# Designing a minibinder for a hydrogenase formation protein

The target is a hydrogenase formation protein from Alphaproteobacteria, possibly a single domain of it.

Target sequence: MTDAPALSARIETAFARIAATRMAGVPVMNPALSVAMRGVHRHGGHWVGVLVTPWFMNLLLLPMTDEGPRRVGEKAALALPSGSYEGIWGHEDELGGYWSCSLFSPMFDFADQETAVATADAALAEIMAAPKPDADDDGMATIWAGNPAVPPPAKTEPAPSPSRRALFGLGQTGPWQAGS

Starting binder: MTEKEFYEILEFFSEKLNEYLFGGKKSLLKKAKKSLEEFLKEFRNEISEEKRDLIKKMIEFFKKQLQ

Computed backbone of the complex, before any changes:
């Protein structure tokens, strides 16, 4: 997979098939939405982008190199510029193995495809854009950052996961936000 | 029941659905369906008819996947 548009189209085709088969009749389907893969680009040995579907919006990370076998359903922490995200290892014949991280599920708050796509683009930018003011060691941070042959190292420290509010924070409020 | 609490039920359903889609065992769906059934039994008088119907549809969807 050496071409972002080709990978994007392949992902969209695979998930459109899933929508028509395994997800047919799911009760949280938003009929105003359709499958769209957004912002596919390279980051740290993976293709990264945000997938919009009628039932979820997920961050996807597809490895560029064979990472060996993994159990479908395996969970791991994915280190991205904005923090740590829980990924679930999935597999589709058209795509091979990949990490999927839930950003929105269900998709009821999106009135139309244009809004969902704009949110996906903004979420991806937020996920990938946090500057890392590494305190004092640009050289040392570069050394470790340049070395992952596998999914991100175990960053067990709770880097803030993006809150639903933060991902909606493009001037929109989520369904409900009262502090409990 | 607050809207936040109901949204947590939606997230629970979606999480278990995604785990199953990515290769989880059918036993995961059985447990998730039972949890939704127990929630509905215990809290049905605290949620609107529209929300109860959505939970019932979630239960039926999981039931169908277990066929």
């Amino acid at each position: 997979m050496t071409d972002a548009p080709a990978l994007s189209a392949r992902i969209e085709t695979a998930f459109a098939r899933i929508a028509a088969t395994r997800m047919a009749g799911v009760p949280v389907m938003n009929p105003a939405l359709s499958v769209a893969m957004r912002g596919v680009h390279r980051h740290g040995g993976h293709w990264v982008g945000v997938l919009v579907t009628p039932w979820f919006m997920n961050l996807l990370l597809l490895p560029m190199t064979d990472e060996g076998p993994r159990r479908v359903g395996e969970k791991a922490a994915l280190a991205l510029p904005s923090g740590s995200y829980e990924g679930i290892w999935g597999h589709e014949d058209e795509l091979g193995g990949y990490w999927s991280c839930s950003l929105f599920s269900p998709m009821f708050d999106f009135a139309d495809q244009e809004t969902a796509v704009a949110t996906a683009d903004a979420a991806l930018a937020e996920i990938m854009a946090a500057p890392k003011p590494d305190a004092d060691d640009d050289g040392m941070a570069t050394i470790w950052a340049g070395n992952p042959a596998v999914p991100p190292p175990a960053k067990t420290e709770p880097a803030p996961s993006p809150s639903r509010r933060a991902l909606f924070g493009l001037g929109q409020t989520g369904p409900w936000q009262a502090g409990s | 029941m607050t809207e936040k609490e109901f949204y947590e039920i939606l997230e629970f359903f979606s999480e278990k659905l995604n785990e199953y889609l990515f290769g989880g065992k059918k036993s995961l769906l059985k447990k998730a369906k039972k949890s939704l059934e127990e929630f509905l039994k215990e809290f049905r008088n605290e949620i609107s008819e529209e929300k109860r119907d959505l939970i019932k549809k979630m239960i039926e969807f999981f039931k169908k996947q277990l066929q």

All structures and binding effects here are computed, and only experiments could confirm them.

## 1. Asn18 to Asp

Asn18, in the binder's first helix, rests against the target's Phe56. Does changing it to Asp make a better binder?

Result: No, predicted binding is no different, so the starting design remains the running best. The pose shifts, Asp keeps the Phe56 contact, and binder Glu19 reaches target Ile88. Similar size probably lets Asp stand in for Asn.

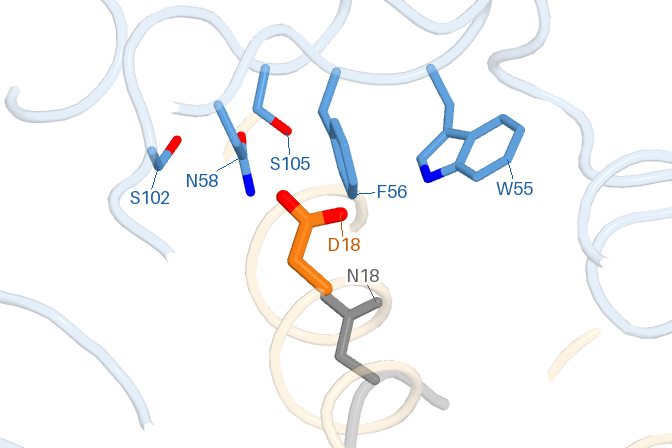
Asn18 to Asp near target Phe56, Ser102 and Ser105, with the old side chain gray, the new one orange and target residues blue. Dashes in these pictures mark polar contacts in a single prediction; the text counts only contacts that most of the models share.

## 2. Lys4 to Arg

Binder Lys4, early in helix 1, has no lasting target contact. Does Arg leave binding better or worse than in the running best?

Result: Neither; predicted binding looks about equal. Arg keeps the positive charge and likewise finds no steady partner.

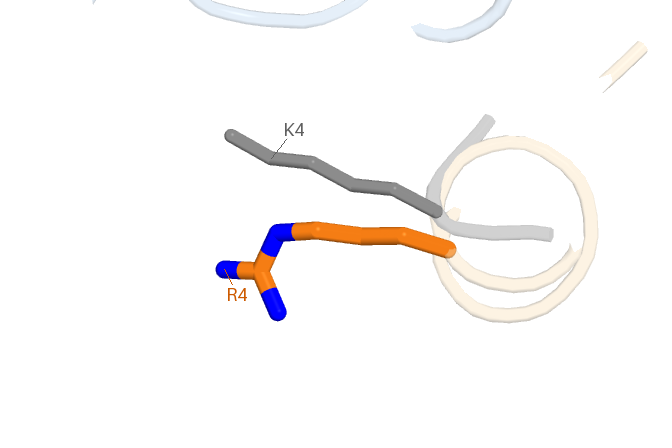
Lys4 to Arg, with no target residue close enough to draw.

## 3. Gly23 to Ile

Binder Gly23 ends helix 1 and grazes target Val72. What does Ile here do to affinity?

Result: It leaves predicted affinity alone. Ile meets target Gly73 and binder Leu17 gains target Val26, but these additions seem to count for little.

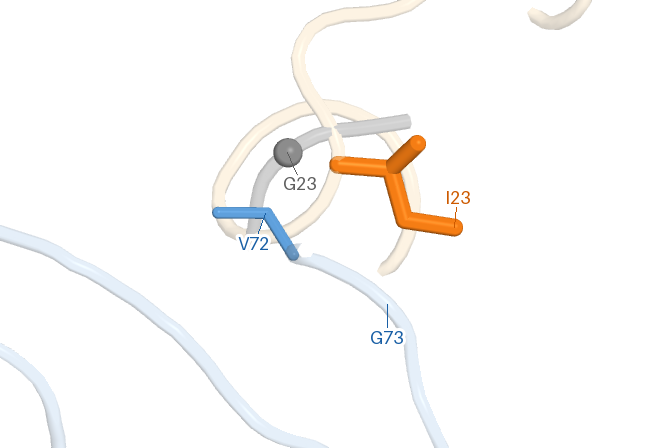
Gly23 to Ile beside target Val72 and Gly73.

## 4. Leu17 to Ile, Asn18 to Lys, Met58 to Leu

The binder's Leu17, Asn18 and Met58 (helix 3) touch the target's Met23, Phe56 and Pro27, respectively. Would you keep a variant with Ile, Lys and Leu in their places?

Result: Drop it; predicted binding suffers. The model cannot place this variant reliably. Three interface residues change together, so none can be singled out.

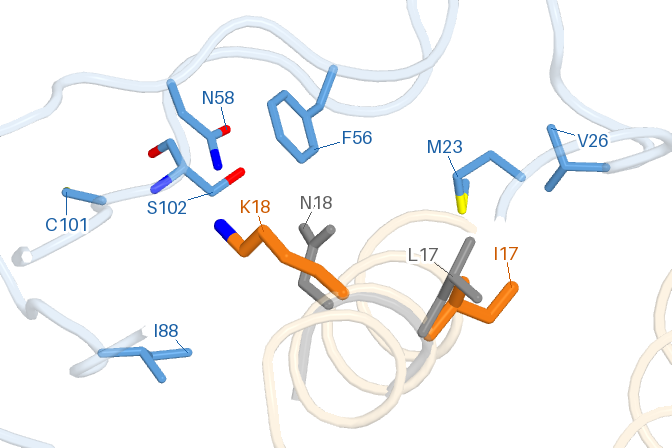
Leu17 to Ile and Asn18 to Lys, laid onto the earlier pose near target Met23, Val26 and Phe56.

## 5. Glu15 to Ala

Binder Glu15, in helix 1, only brushes target Lys75. Does the Ala variant hold on more tightly?

Result: Seemingly not; its predicted grip stays similar. Ala makes no steady contact, suggesting that the opposite charges contribute little here.

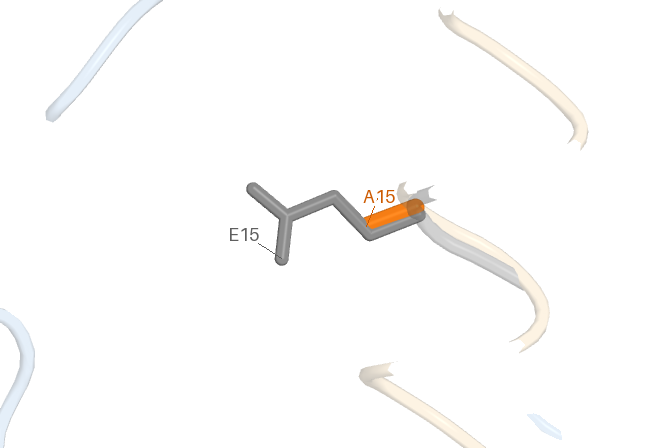
Glu15 to Ala, with no target residue close enough to draw.

## 6. Glu11 to Ser

Binder Glu11, a helical turn earlier, skims target Ser105 and Arg164. Does Ser impair binding?

Result: No, predicted binding is left intact. Ser still grazes Ser105, so the long acidic side chain appears dispensable.

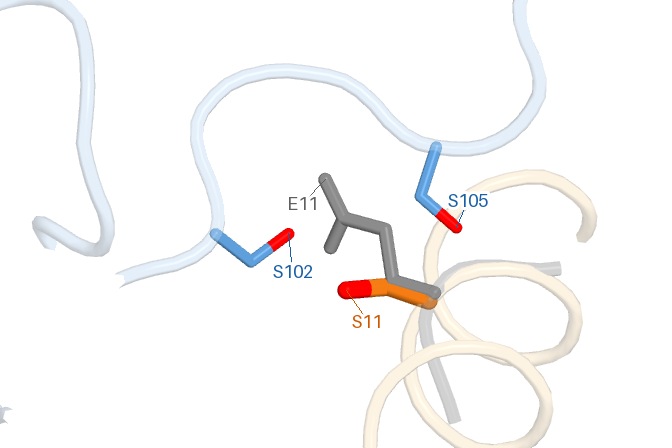
Glu11 to Ser near target Ser102 and Ser105.

## 7. Lys57 to Asp

Binder Lys57, in helix 3, lies against target Pro27. Does Asp make a better binder?

Result: No, it is predicted to be no different. Asp also touches Pro27, and this uncharged partner seems indifferent to the charge reversal.

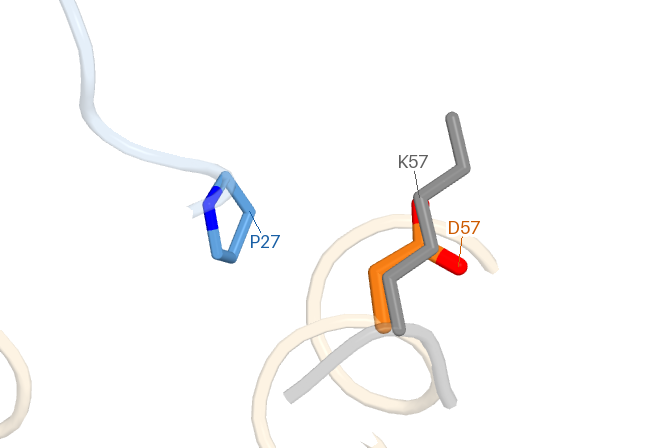
Lys57 to Asp beside target Pro27.

## 8. Thr2 to Ser, Glu15 to Leu, Phe22 to Ile

In the binder, Thr2 sits in a loop with no steady target contact, Glu15 brushes target Lys75, and Phe22 lies on the target's strand residues Gly90, Tyr98 and Ser100. Do Ser, Leu and Ile leave binding better or worse?

Result: Far better, by prediction; this variant becomes the running best. Ser2 stays free, while Leu15 settles on target Ser105. Ile22 keeps Tyr98 and Ser100 and trades Gly90 for Phe56 and Ile88. In the shifted pose, binder Glu19 gains target Ile88, binder Met58 gains Val28, and binder Phe13 leaves Val26 and Pro27. Compact, branched Ile may fit the hydrophobic patch better than a flat ring, but no edit is isolated.

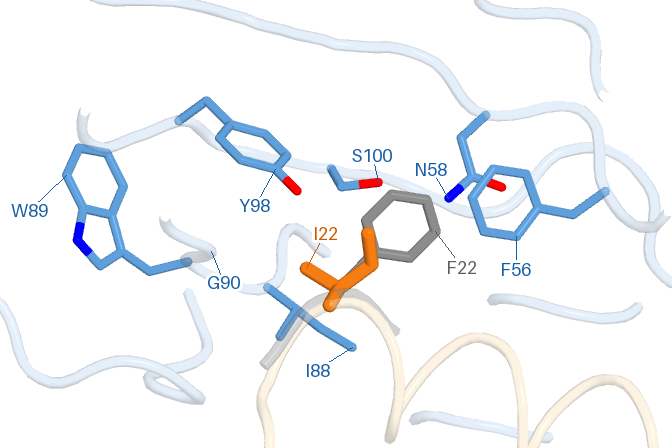
Phe22 to Ile among target Phe56, Ile88, Gly90, Tyr98 and Ser100.

## 9. Leu15 to Gln

Binder Leu15 now rests on target Ser105. What does Gln do to affinity?

Result: Predicted affinity hardly moves, and Leu stays. Gln only grazes target Ser105 and Phe168, so Leu15's packing probably does not explain the preceding gain.

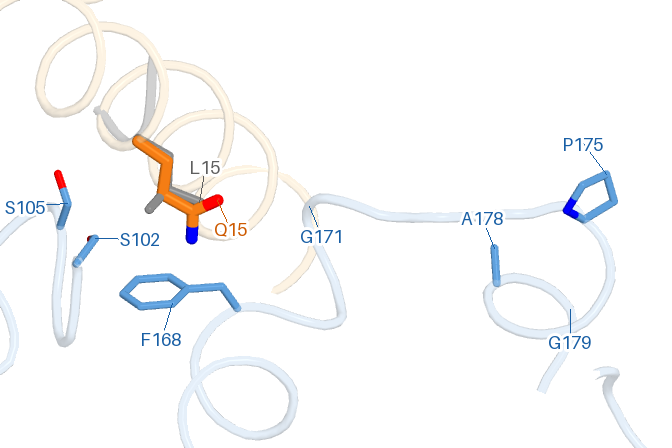
Leu15 to Gln near target Ser105 and Phe168.

## 10. Tyr7 to Phe

Binder Tyr7, in helix 1, leans on target Phe108. Would you keep or drop the Phe variant?

Result: Either way; predicted binding doesn't shift, and Tyr stays. Phe lies on target Pro106 instead. Either ring seems to suit this hydrophobic loop, with no need for the hydroxyl.

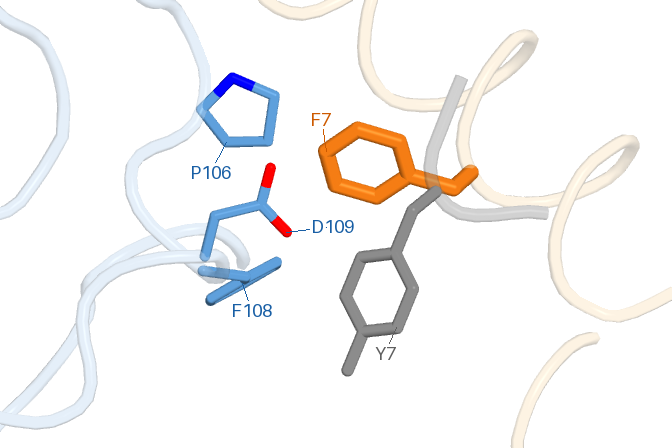
Tyr7 to Phe beside target Pro106 and Phe108.

## 11. Glu8 to Gln, Leu15 to Ile, Lys16 to Arg

Along binder helix 1, Glu8 skims target Arg164, Leu15 touches target Ser105, and Lys16 has no steady partner. Does a variant with Gln, Ile and Arg hold on more tightly?

Result: Seemingly not; the modelled grip is similar. Gln8 and Arg16 make no lasting contact, and Ile15 brushes Ser105 and Arg164. These positions look peripheral.

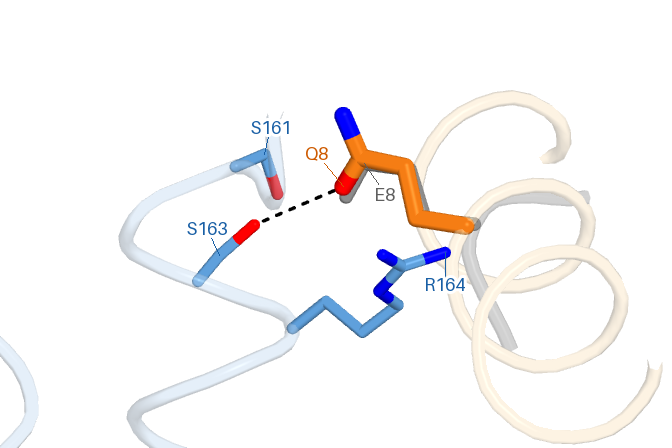
Glu8 to Gln near target Ser161, Ser163 and Arg164.

## 12. Ser14 to Asp

Binder Ser14, midway along helix 1, nestles against target Ser105 and Pro106, with a backbone hydrogen bond to Ser105. Does Asp impair binding?

Result: Yes, predicted binding is impaired, and Ser stays. Asp touches both residues and hydrogen-bonds to Ser105, but binder Glu11 loses Pro106 and binder Ile22 loses target Phe56. A larger, charged group in this close spot may displace the helix.

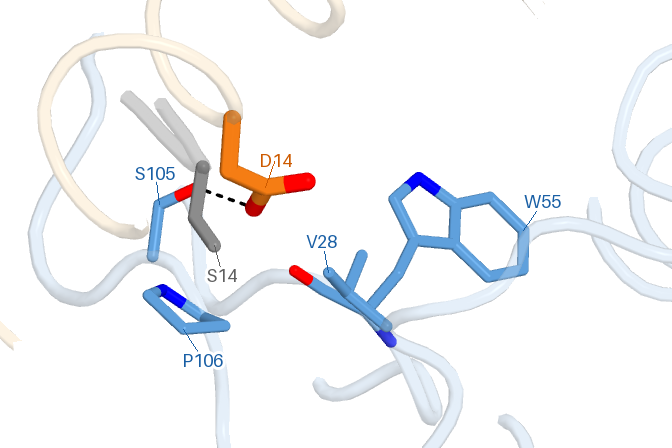
Ser14 to Asp among target Val28, Trp55, Ser105 and Pro106.

## 13. Glu11 to Tyr

In the running best, binder Glu11 lies against target Pro106. Does Tyr make a better binder?

Result: No, a worse one by prediction. Tyr merely grazes target Ser105, Pro106 and Gln172. The binder's Leu10 and Phe13 gain contacts, but its Leu15 and Met58 lose target Ser105 and Val28. Since Ser was tolerated in the starting design, bulk is a likelier problem than lost charge.

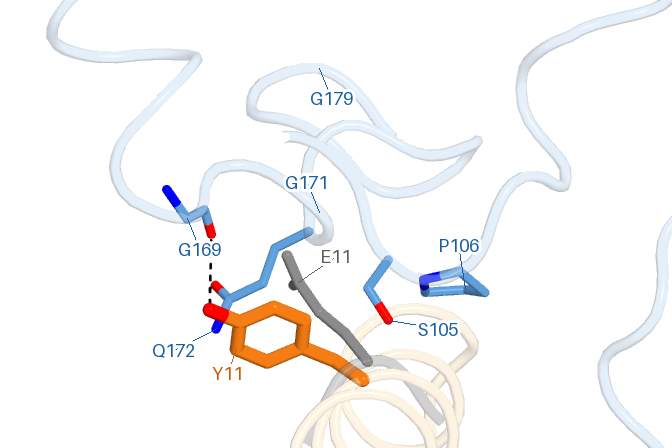
Glu11 to Tyr near target Ser105, Pro106 and Gln172.

## 14. Lys4 to Glu, Phe13 to Asp, Phe61 to Gln

Binder Lys4 and Phe13 currently lack steady target contacts, while Phe61, in helix 3, covers the target loop at Met23, Gly25, Val26 and Pro27. Do Glu, Asp and Gln leave binding better or worse?

Result: Far worse, by prediction, and no dependable pose emerges. Losing Phe61 may strip the loop of its hydrophobic partner, and Asp13 may disturb the binder's own packing. This variant cannot separate the three edits.

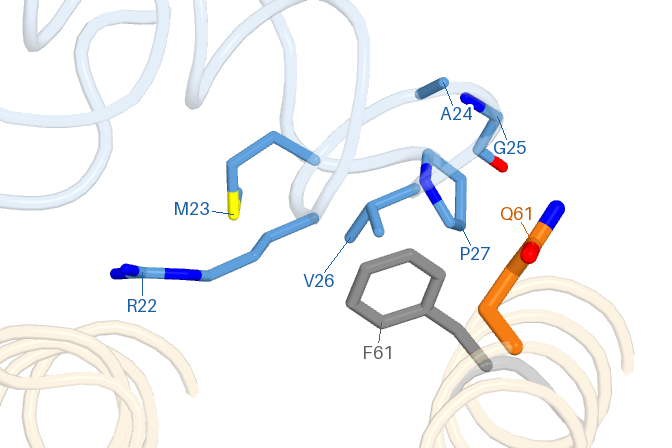
Phe61 to Gln beside target Arg22 through Pro27.

## 15. Ser35 to Asp

Binder Ser35, in helix 2, just reaches target Leu167. What does Asp do to affinity?

Result: It raises predicted affinity, and this variant becomes the running best. The pose shifts, but Asp has no steady target partner, so the contacts do not explain the gain.

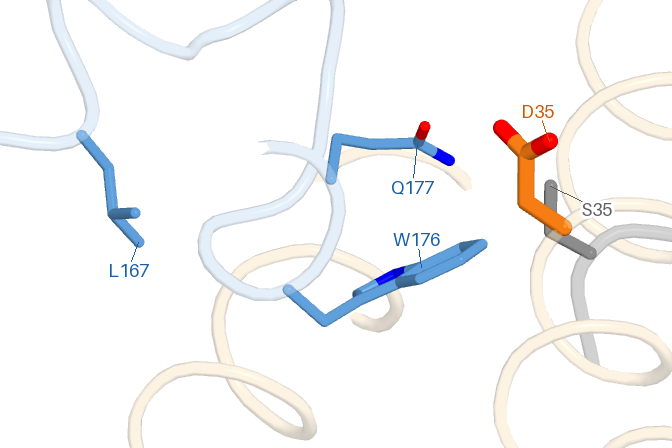
Ser35 to Asp near target Leu167, Trp176 and Gln177.

## 16. Asn18 to Asp

Binder Asn18 now touches target Phe56 and hydrogen-bonds to target Asn58 and Ser102. Would you keep the Asp variant in this setting?

Result: Keep it; predicted binding improves, making this the running best. Asp retains Phe56 and hydrogen-bonds to target Ser105 instead, while binder Ser14 loses its backbone bond to Ser105 and binder Leu21 leaves Phe56. The same edit was neutral in variant 1, so the intervening edits may position the carboxylate, a good hydrogen-bond acceptor, to reach Ser105.

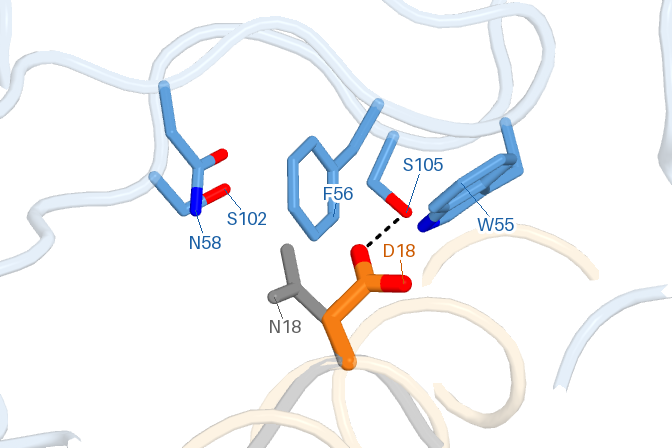
Asn18 to Asp near target Phe56, Asn58, Ser102 and Ser105.

## 17. Phe61 to Met

Binder Phe61 still spans target Met23, Gly25, Val26 and Pro27. Does the Met variant hold on more tightly?

Result: Seemingly not; its predicted grip loosens greatly, and Phe stays. Met keeps only Val26. Hydrophobicity alone appears insufficient, and a broad ring is probably needed to cover this loop. That also fits variant 14.

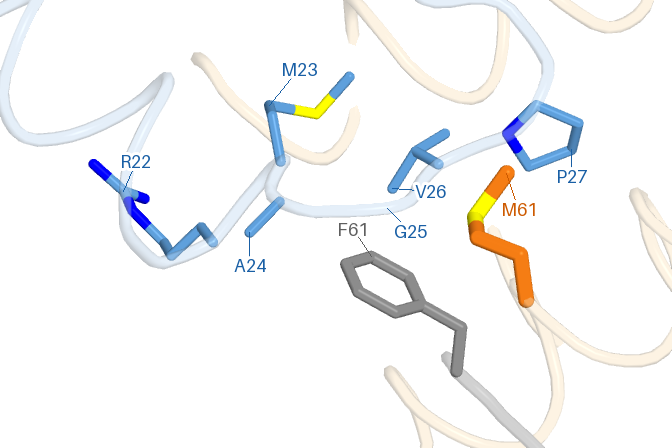
Phe61 to Met beside target Arg22 through Pro27.

## What this target wants

The overall best is variant 16, which carries Ser2, Leu15, Asp18, Ile22 and Asp35. It is predicted to bind far better than the start, with a confidently modelled interface.

Final binder: MSEKEFYEILEFFSLKLDEYLIGGKKSLLKKAKKDLEEFLKEFRNEISEEKRDLIKKMIEFFKKQLQ

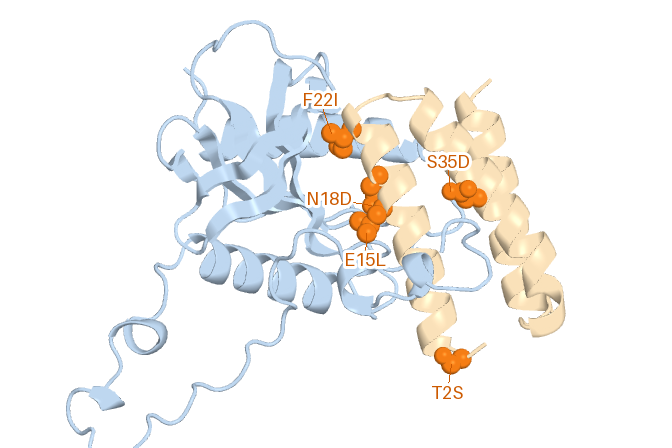
The final complex, with the target pale blue, the binder pale orange and the changed side chains as orange spheres.

The predictions favor hydrophobic cover for the target loop from Met23 to Val28. Binder Phe61 is the clearest requirement, accompanied by Leu17, Leu21, Leu54 and Met58.

Along binder helix 1, they favor small Ser14 against target Ser105 and Pro106, and accept either Tyr or Phe at position 7. Ile22 sits on target Phe56, Ile88, Tyr98 and Ser100, though its benefit is never tested alone. With Ile22 and the other retained edits present, Asp is preferred at 18, bonding to Ser105. Asp is also favored at 35, for unclear reasons.

The final model adds a salt bridge from binder Glu19 to target Lys75 and surrounds target Trp176 with binder Ile9, Phe39, Glu42 and Phe43, but no variant tests these positions.

Binder positions 4, 15, 23 and 57 tolerate the single edits tried. The predictions argue against Asp at 14, bulky Tyr at 11, changing 17, 18 and 58 together to Ile, Lys and Leu, and above all giving up the ring at 61.